# Side-chain substitutions in a nanobody directed at a DUF4911 protein

The target is a DUF4911 domain-containing protein from *Caldisericum exile*.

Target sequence: MEDLNEVKKREVVRRIKMKKEWIWFVQAIFEDTHMAAITLGDSESLTFFYDKKNEDFINEYLSKIFAFLEKEDL

Starting nanobody, numbered sequentially like the target: QVQLQESGGGLVQPGGSLRLSCAASGSFSSGSVTGWYRQAPGKQREPVAISLSSGSTKYAEPVKGRFTISRDNAQNKVYLQMNSLKPEDTAVYYCWLFDLLSGVFSWGQGTQVTVSS

Predicted complex (target, then binder):
Amino acid sequence: MEDLNEVKKREVVRRIKMKKEWIWFVQAIFEDTHMAAITLGDSESLTFFYDKKNEDFINEYLSKIFAFLEKEDL
Amino acid sequence: QVQLQESGGGLVQPGGSLRLSCAASGSFSSGSVTGWYRQAPGKQREPVAISLSSGSTKYAEPVKGRFTISRDNAQNKVYLQMNSLKPEDTAVYYCWLFDLLSGVFSWGQGTQVTVSS
């Protein structure tokens, strides 16, 4: 049984910039995945909270979403 | 990969209405997010409406209360009802689909909407 300290070590926190008009779009898509908690970082960023075991899926989805947006990551 | 085709665009007077349709070549799974974005000449693309896999809908602020997205998973179609149209709504409208199971984005060729007297 994992203790609470080991669980905290597996949590990932990332802040990701994107254009203001797409914040709600990205937030909505990830809401549907149930793989991350998301908060508004500022008017041009989202902060993602997720278990490290989901990081490959998070990275794959972000890559696909940003390719669709046709813009560079910040 | 799903292929998408928009239809229903055209010329309409301010205050008028149009209904856009989007037909998909593959099935909409219950794990798909779909929606619309638009782009006017010389402007950046912007999201318009989203239909989540849960059935919830979300809208860009400029279109709230005027546009309604709906989906028919049995017929693999997505609709955008546009009411109280304004000249600022003039753009090419594109439907899109993100398949949550495969992580694949698809989008269509677009349909022109022109709001002018």

All structures and effects described here are computational predictions, with no binding measurements behind them.

## 1. I50D/S53N/L100M

In the binder's CDR2, Ile50 packs against target Trp24, Phe25 and Ala28, and Ser53 hydrogen-bonds to target Asp32. The backbone of CDR3 Leu100 bonds to target Tyr61. Predicted binding of the mutant is worse than that of the starting sequence, which remains the working design.

Asn53 and Met100 keep their backbone bonds, while Asp50 hydrogen-bonds to Trp24 but leaves Phe25 and Ala28. Placing a charge on this nonpolar patch may be costly, although the three effects cannot be separated.

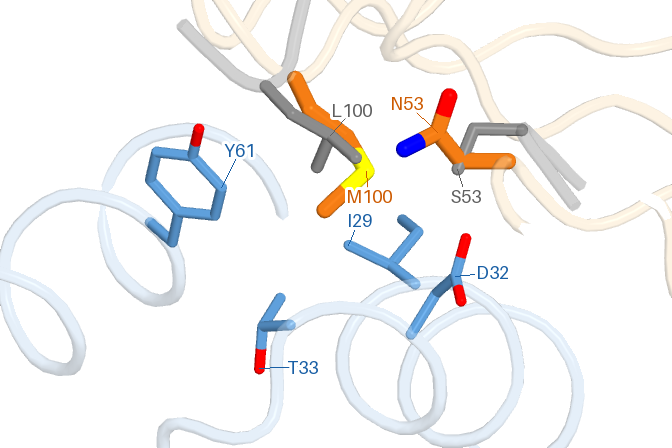
L100M and S53N near target Ile29, Asp32, Thr33 and Tyr61, with old side chains in gray, new ones in orange and target residues in blue. The close-ups each come from a single predicted structure, whose polar contacts are dashed; a bond that most other predictions lack is treated as absent in the text.

## 2. K58Y

CDR2 Lys58 lies against target Trp24 and Ala28 and forms a salt bridge with Glu31. The mutant is classed as neutral for predicted affinity and is not retained. Tyrosine touches all three residues and hydrogen-bonds to Glu31, plausibly an even trade for the ion pair.

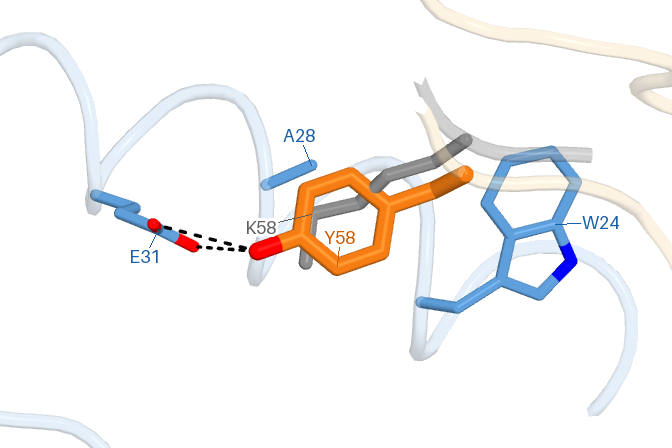
K58Y beside target Trp24, Ala28 and Glu31.

## 3. S102Q

CDR3 Ser102 only grazes target Glu60 and Lys64. The substitution leaves predicted affinity about level and is not adopted. Glutamine finds no lasting partner, suggesting that neither side chain contributes much.

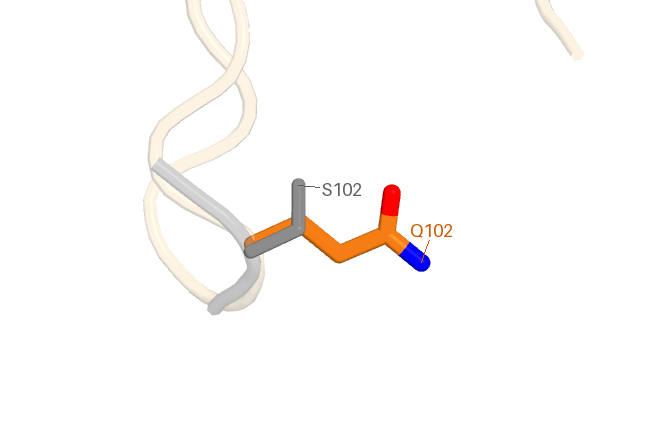
S102Q, with no target residue near enough to draw.

## 4. I50Y

Binder Ile50 rests on the patch formed by target Trp24, Phe25 and Ala28. Modelled binding after I50Y is weaker than that of the working design, so isoleucine stays. Tyrosine gains a hydrogen bond to Glu31 but loses Phe25, and the binder shifts, breaking framework contacts with target Lys19 and Phe68. The ring is probably too large for this site.

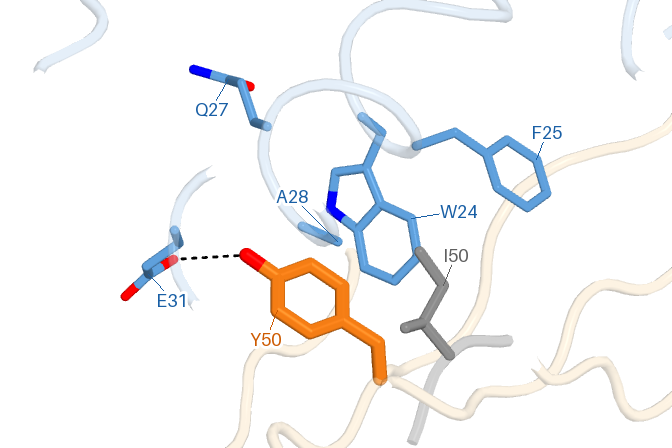
I50Y among target Trp24, Phe25, Gln27, Ala28 and Glu31.

## 5. S53V/K58Y/G103I

Binder Ser53 bonds to target Asp32, Lys58 pairs with target Glu31, and CDR3 Gly103 scarcely reaches target Tyr61 and Lys64. The mutant is predicted to be strongly affinity-enhancing and becomes the working design.

Val53 keeps the backbone bond and packs on Asp32, Tyr58 behaves as before, and Ile103 lies against Glu60, Tyr61 and Lys64. Because K58Y alone was neutral, the gain probably involves the other substitutions. Isoleucine covering helix surface that glycine left open is an attractive explanation, but it is not tested alone.

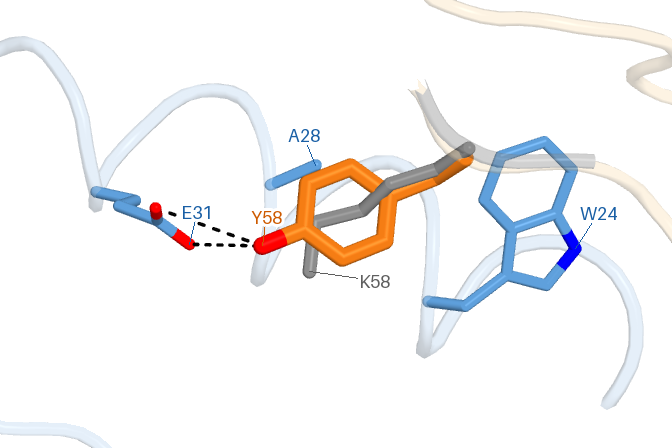
K58Y against target Trp24, Ala28 and Glu31.

## 6. S54H/Y59R/F98Y

CDR2 Ser54 and Tyr59 brush target Asp32 and Trp24, respectively, whereas CDR3 Phe98 nestles among target Ile29, Tyr61, Lys64 and Ile65. The substitutions severely compromise predicted affinity and are discarded.

His54 and Arg59 remain peripheral, and Tyr98 keeps its neighbours while adding a hydrogen bond to the Tyr61 backbone. Burying a hydroxyl may cost more than that bond returns, but the contacts do not readily explain so large a loss.

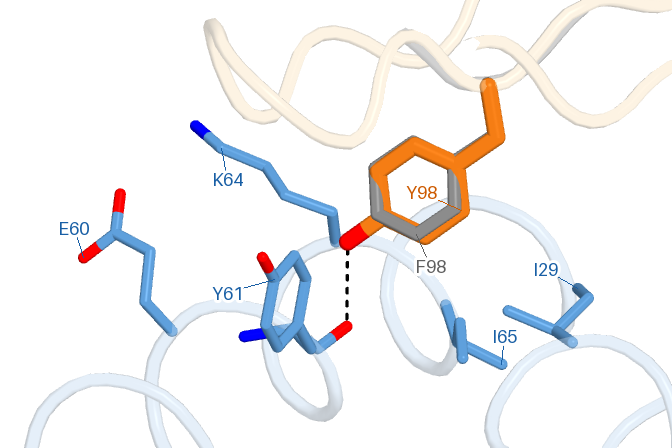
F98Y with target Ile29, Glu60, Tyr61, Lys64 and Ile65.

## 7. L52D/L100V/F105R

Binder Leu52 touches target Ala28, Glu31 and Asp32; Leu100 touches Asp32 and Tyr61; and Phe105 covers Phe25, Ile65 and Phe68. Predicted binding falls far below that of the working design, which stands.

The mutant cannot be placed reliably on the target, so its contacts are unknown. An aspartate facing two carboxylates and an arginine on a hydrophobic surface are both plausible causes.

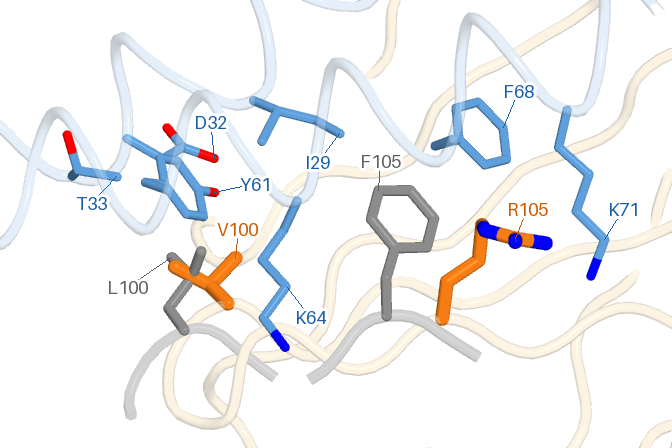
F105R and L100V with target Ile29, Asp32, Thr33, Tyr61, Lys64, Phe68 and Lys71.

## 8. L100I

Binder Leu100 packs on target Asp32 and Tyr61, with a backbone bond to the latter. Its isomer is classed as strongly affinity-reducing in the prediction and is rejected. Ile100 holds Tyr61 but loses Asp32, and nearby Phe98 parts from target Lys64 and Ile65. Branching closer to the backbone may disturb how CDR3 sits.

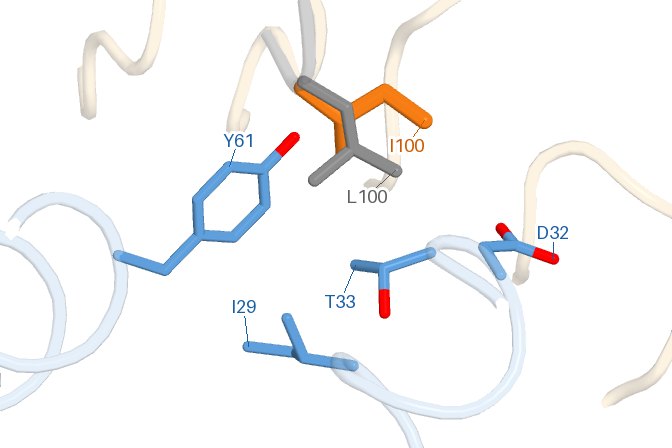
L100I near target Ile29, Asp32, Thr33 and Tyr61.

## 9. S56R

CDR2 Ser56 makes only glancing contact with target Glu31. The substitution boosts predicted affinity and is carried forward into the working design.

Arginine is long enough to form a salt bridge with Glu31, the likely source of the gain, restoring a pairing given up with Lys58. The framework also rearranges: Gln39 and Gln44 bond to the target backbone at Lys71 and Glu70, while Pro47 leaves target Glu21 and Trp22.

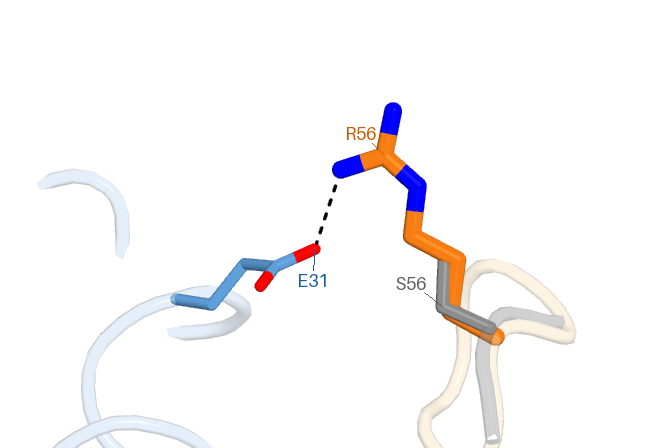
S56R beside target Glu31.

## 10. Y59N/L100F/F105E

Binder Tyr59 skims target Trp24, Leu100 contacts Asp32 and Tyr61, and Phe105 packs on Phe25, Lys64, Ile65 and Phe68. The mutant is expected to bind far less well than the working design and is dropped.

Asn59 stays marginal. Phe100 reaches Ile29 and Thr33 but forfeits the backbone bond to Tyr61, and Glu105 hardly meets the target. Either that missing bond or the lost aromatic packing could be responsible.

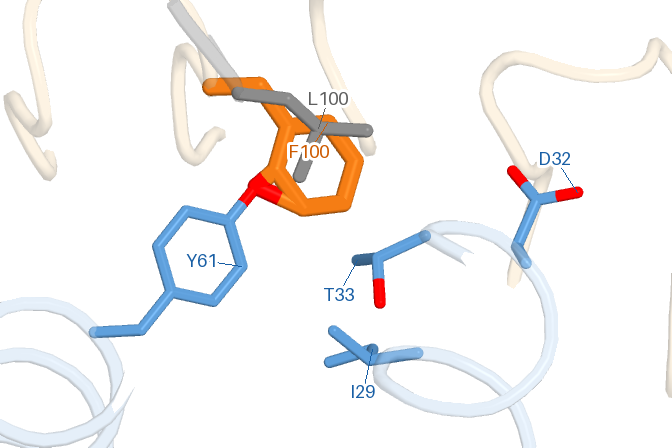
L100F with target Ile29, Asp32, Thr33 and Tyr61.

## 11. L101R

CDR3 Leu101 has no persistent contact with the target. The mutant is computed to be affinity-reducing, so leucine is kept. Arginine finds no partner either, yet binder Gln39 and Gln44 lose their bonds to the target backbone. The effect is presumably indirect, and the local contacts do not account for it.

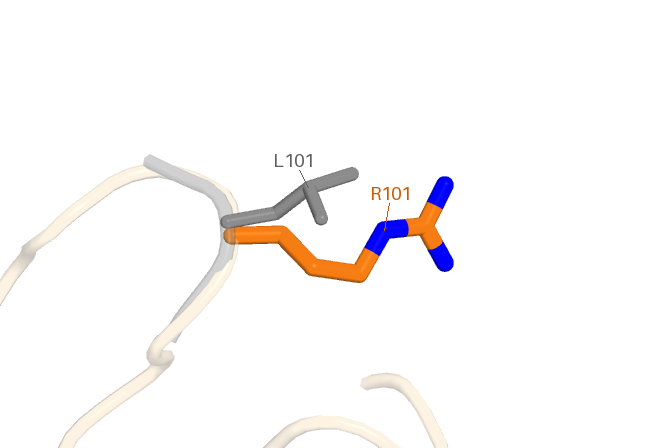
L101R, with no target residue within drawing range.

## 12. I50P/Y58M/F98S

Binder Ile50 touches target Trp24 and Phe25; Tyr58 touches Trp24, Ala28 and Glu31; and Phe98 touches Ile29, Tyr61 and Ile65. The substitutions sharply lower predicted affinity and are set aside. No trustworthy binding arrangement emerges. Removing two rings while placing proline in a strand could damage both the interface and the fold.

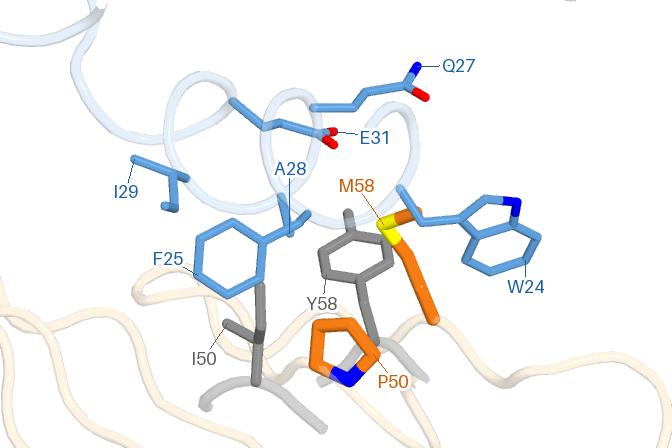
Y58M and I50P with target Trp24, Phe25, Gln27, Ala28, Ile29 and Glu31.

## 13. F98L

Binder Phe98 bridges target Ile29, Tyr61 and Ile65. Predicted binding after F98L is much worse than that of the working design, and phenylalanine remains. Leucine no longer reaches Ile65, and the Gln39 and Gln44 bonds to the target backbone disappear. Hydrophobicity alone seems insufficient where the full ring spans the site.

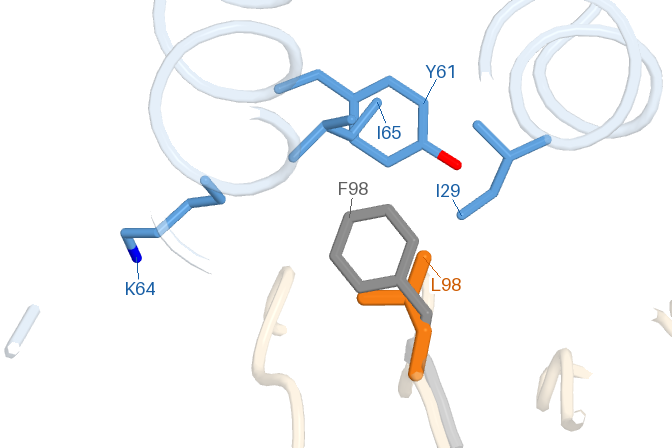
F98L among target Ile29, Tyr61, Lys64 and Ile65.

## 14. S29I

CDR1 Ser29 makes no regular contact with the target. The mutant ranks as neutral for predicted affinity and is not taken forward. Isoleucine likewise stays clear of the interface, which probably explains the indifference, although binder Phe98 loses touch with target Ile65.

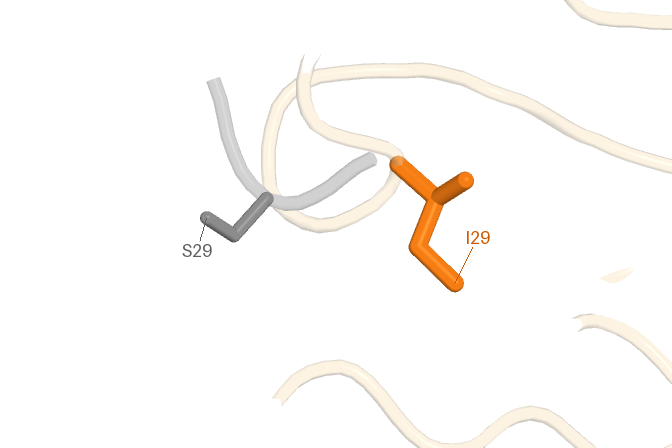
S29I, with the old binder overlaid on the new pose and no target residue close enough to show.

## 15. T34A/R56S/F98L

CDR1 Thr34 has no stable target partner, Arg56 pairs with target Glu31, and Phe98 packs on target Ile29, Tyr61 and Ile65. The substitutions compromise predicted affinity, leaving the working design unchanged.

Ala34 stays out of contact, Ser56 gives up the salt bridge, and Leu98 retains only Ile29. A decline fits the earlier results at 56 and 98, but the contacts do not explain why it is milder than with F98L alone.

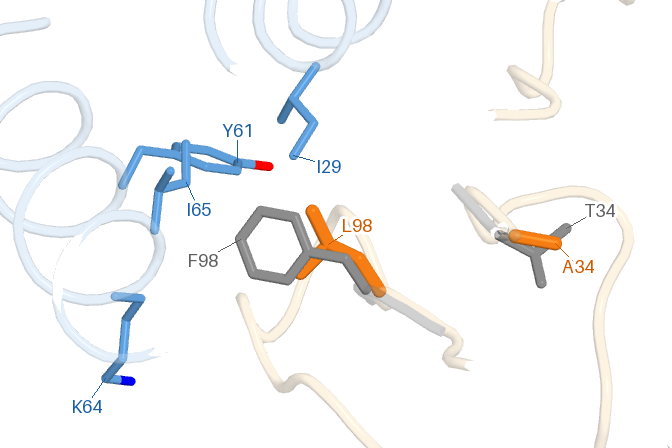
F98L and T34A with target Ile29, Tyr61, Lys64 and Ile65.

## 16. L52H/V53I/Y59K

Binder Leu52 packs on target Glu31 and Asp32, Val53 packs on and backbone-bonds to Asp32, and Tyr59 grazes Trp24. Modelled binding is poorer than that of the working design, and the mutant is not kept.

His52 hydrogen-bonds to the target's Ala28 backbone and Lys59 remains peripheral, but Ile53 and binder Val33 both disengage from Asp32. That loosened hold may underlie the decline, though no single substitution can be blamed.

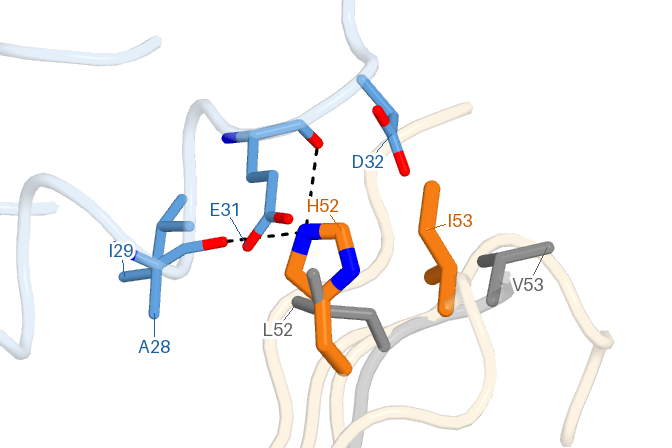
L52H and V53I near target Ala28, Ile29, Glu31 and Asp32.

## 17. R56K

Binder Arg56 forms a salt bridge with target Glu31. The substitution spares predicted affinity without improving it, so arginine stays. Lysine makes the same bridge, suggesting that a positive charge with sufficient reach is what matters.

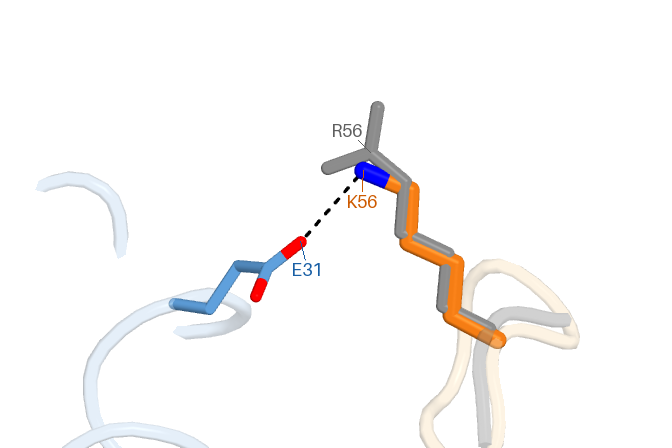
R56K beside target Glu31.

## What the target favors

The best design is S53V/S56R/K58Y/G103I, which has a confidently modelled interface and is predicted to bind far better than the starting nanobody.

Final sequence: QVQLQESGGGLVQPGGSLRLSCAASGSFSSGSVTGWYRQAPGKQREPVAISLVSGRTYYAEPVKGRFTISRDNAQNKVYLQMNSLKPEDTAVYYCWLFDLLSIVFSWGQGTQVTVSS

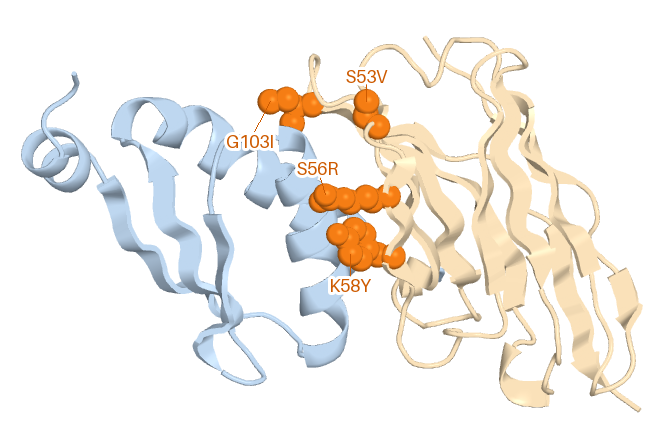
The final complex, with the target in pale blue, the binder in pale orange and the substituted side chains as orange spheres.

The predictions favor close-fitting nonpolar side chains over the target's helices. Binder Phe98 spans target Ile29, Tyr61 and Ile65, while Trp96, Phe105, Tyr37 and Trp107 gather around target Phe68. Isoleucine suits position 50, against target Trp24 and Phe25, and leucine suits position 100, with its backbone bonded to target Tyr61. Ile103 extends this packing toward target Glu60 and Lys64, though its benefit is seen only in combination.

At the acidic edge, the models favor arginine or lysine at 56 for target Glu31, accept tyrosine or lysine at 58, and retain Leu52 and Val53 against target Asp32. Framework residues 39 and 42 to 45 add hydrogen bonds to the target's C-terminal loop.

The predictions argue against a bulky ring at 50, a smaller side chain at 98, isoleucine at 100 and arginine at 101. Less certainly, since these changes appear only in combinations, they disfavor a hydroxyl at 98 and charges at 50, 52 or 105. The substitutions tried at 29 and 102, away from the contact surface, offer no predicted gain.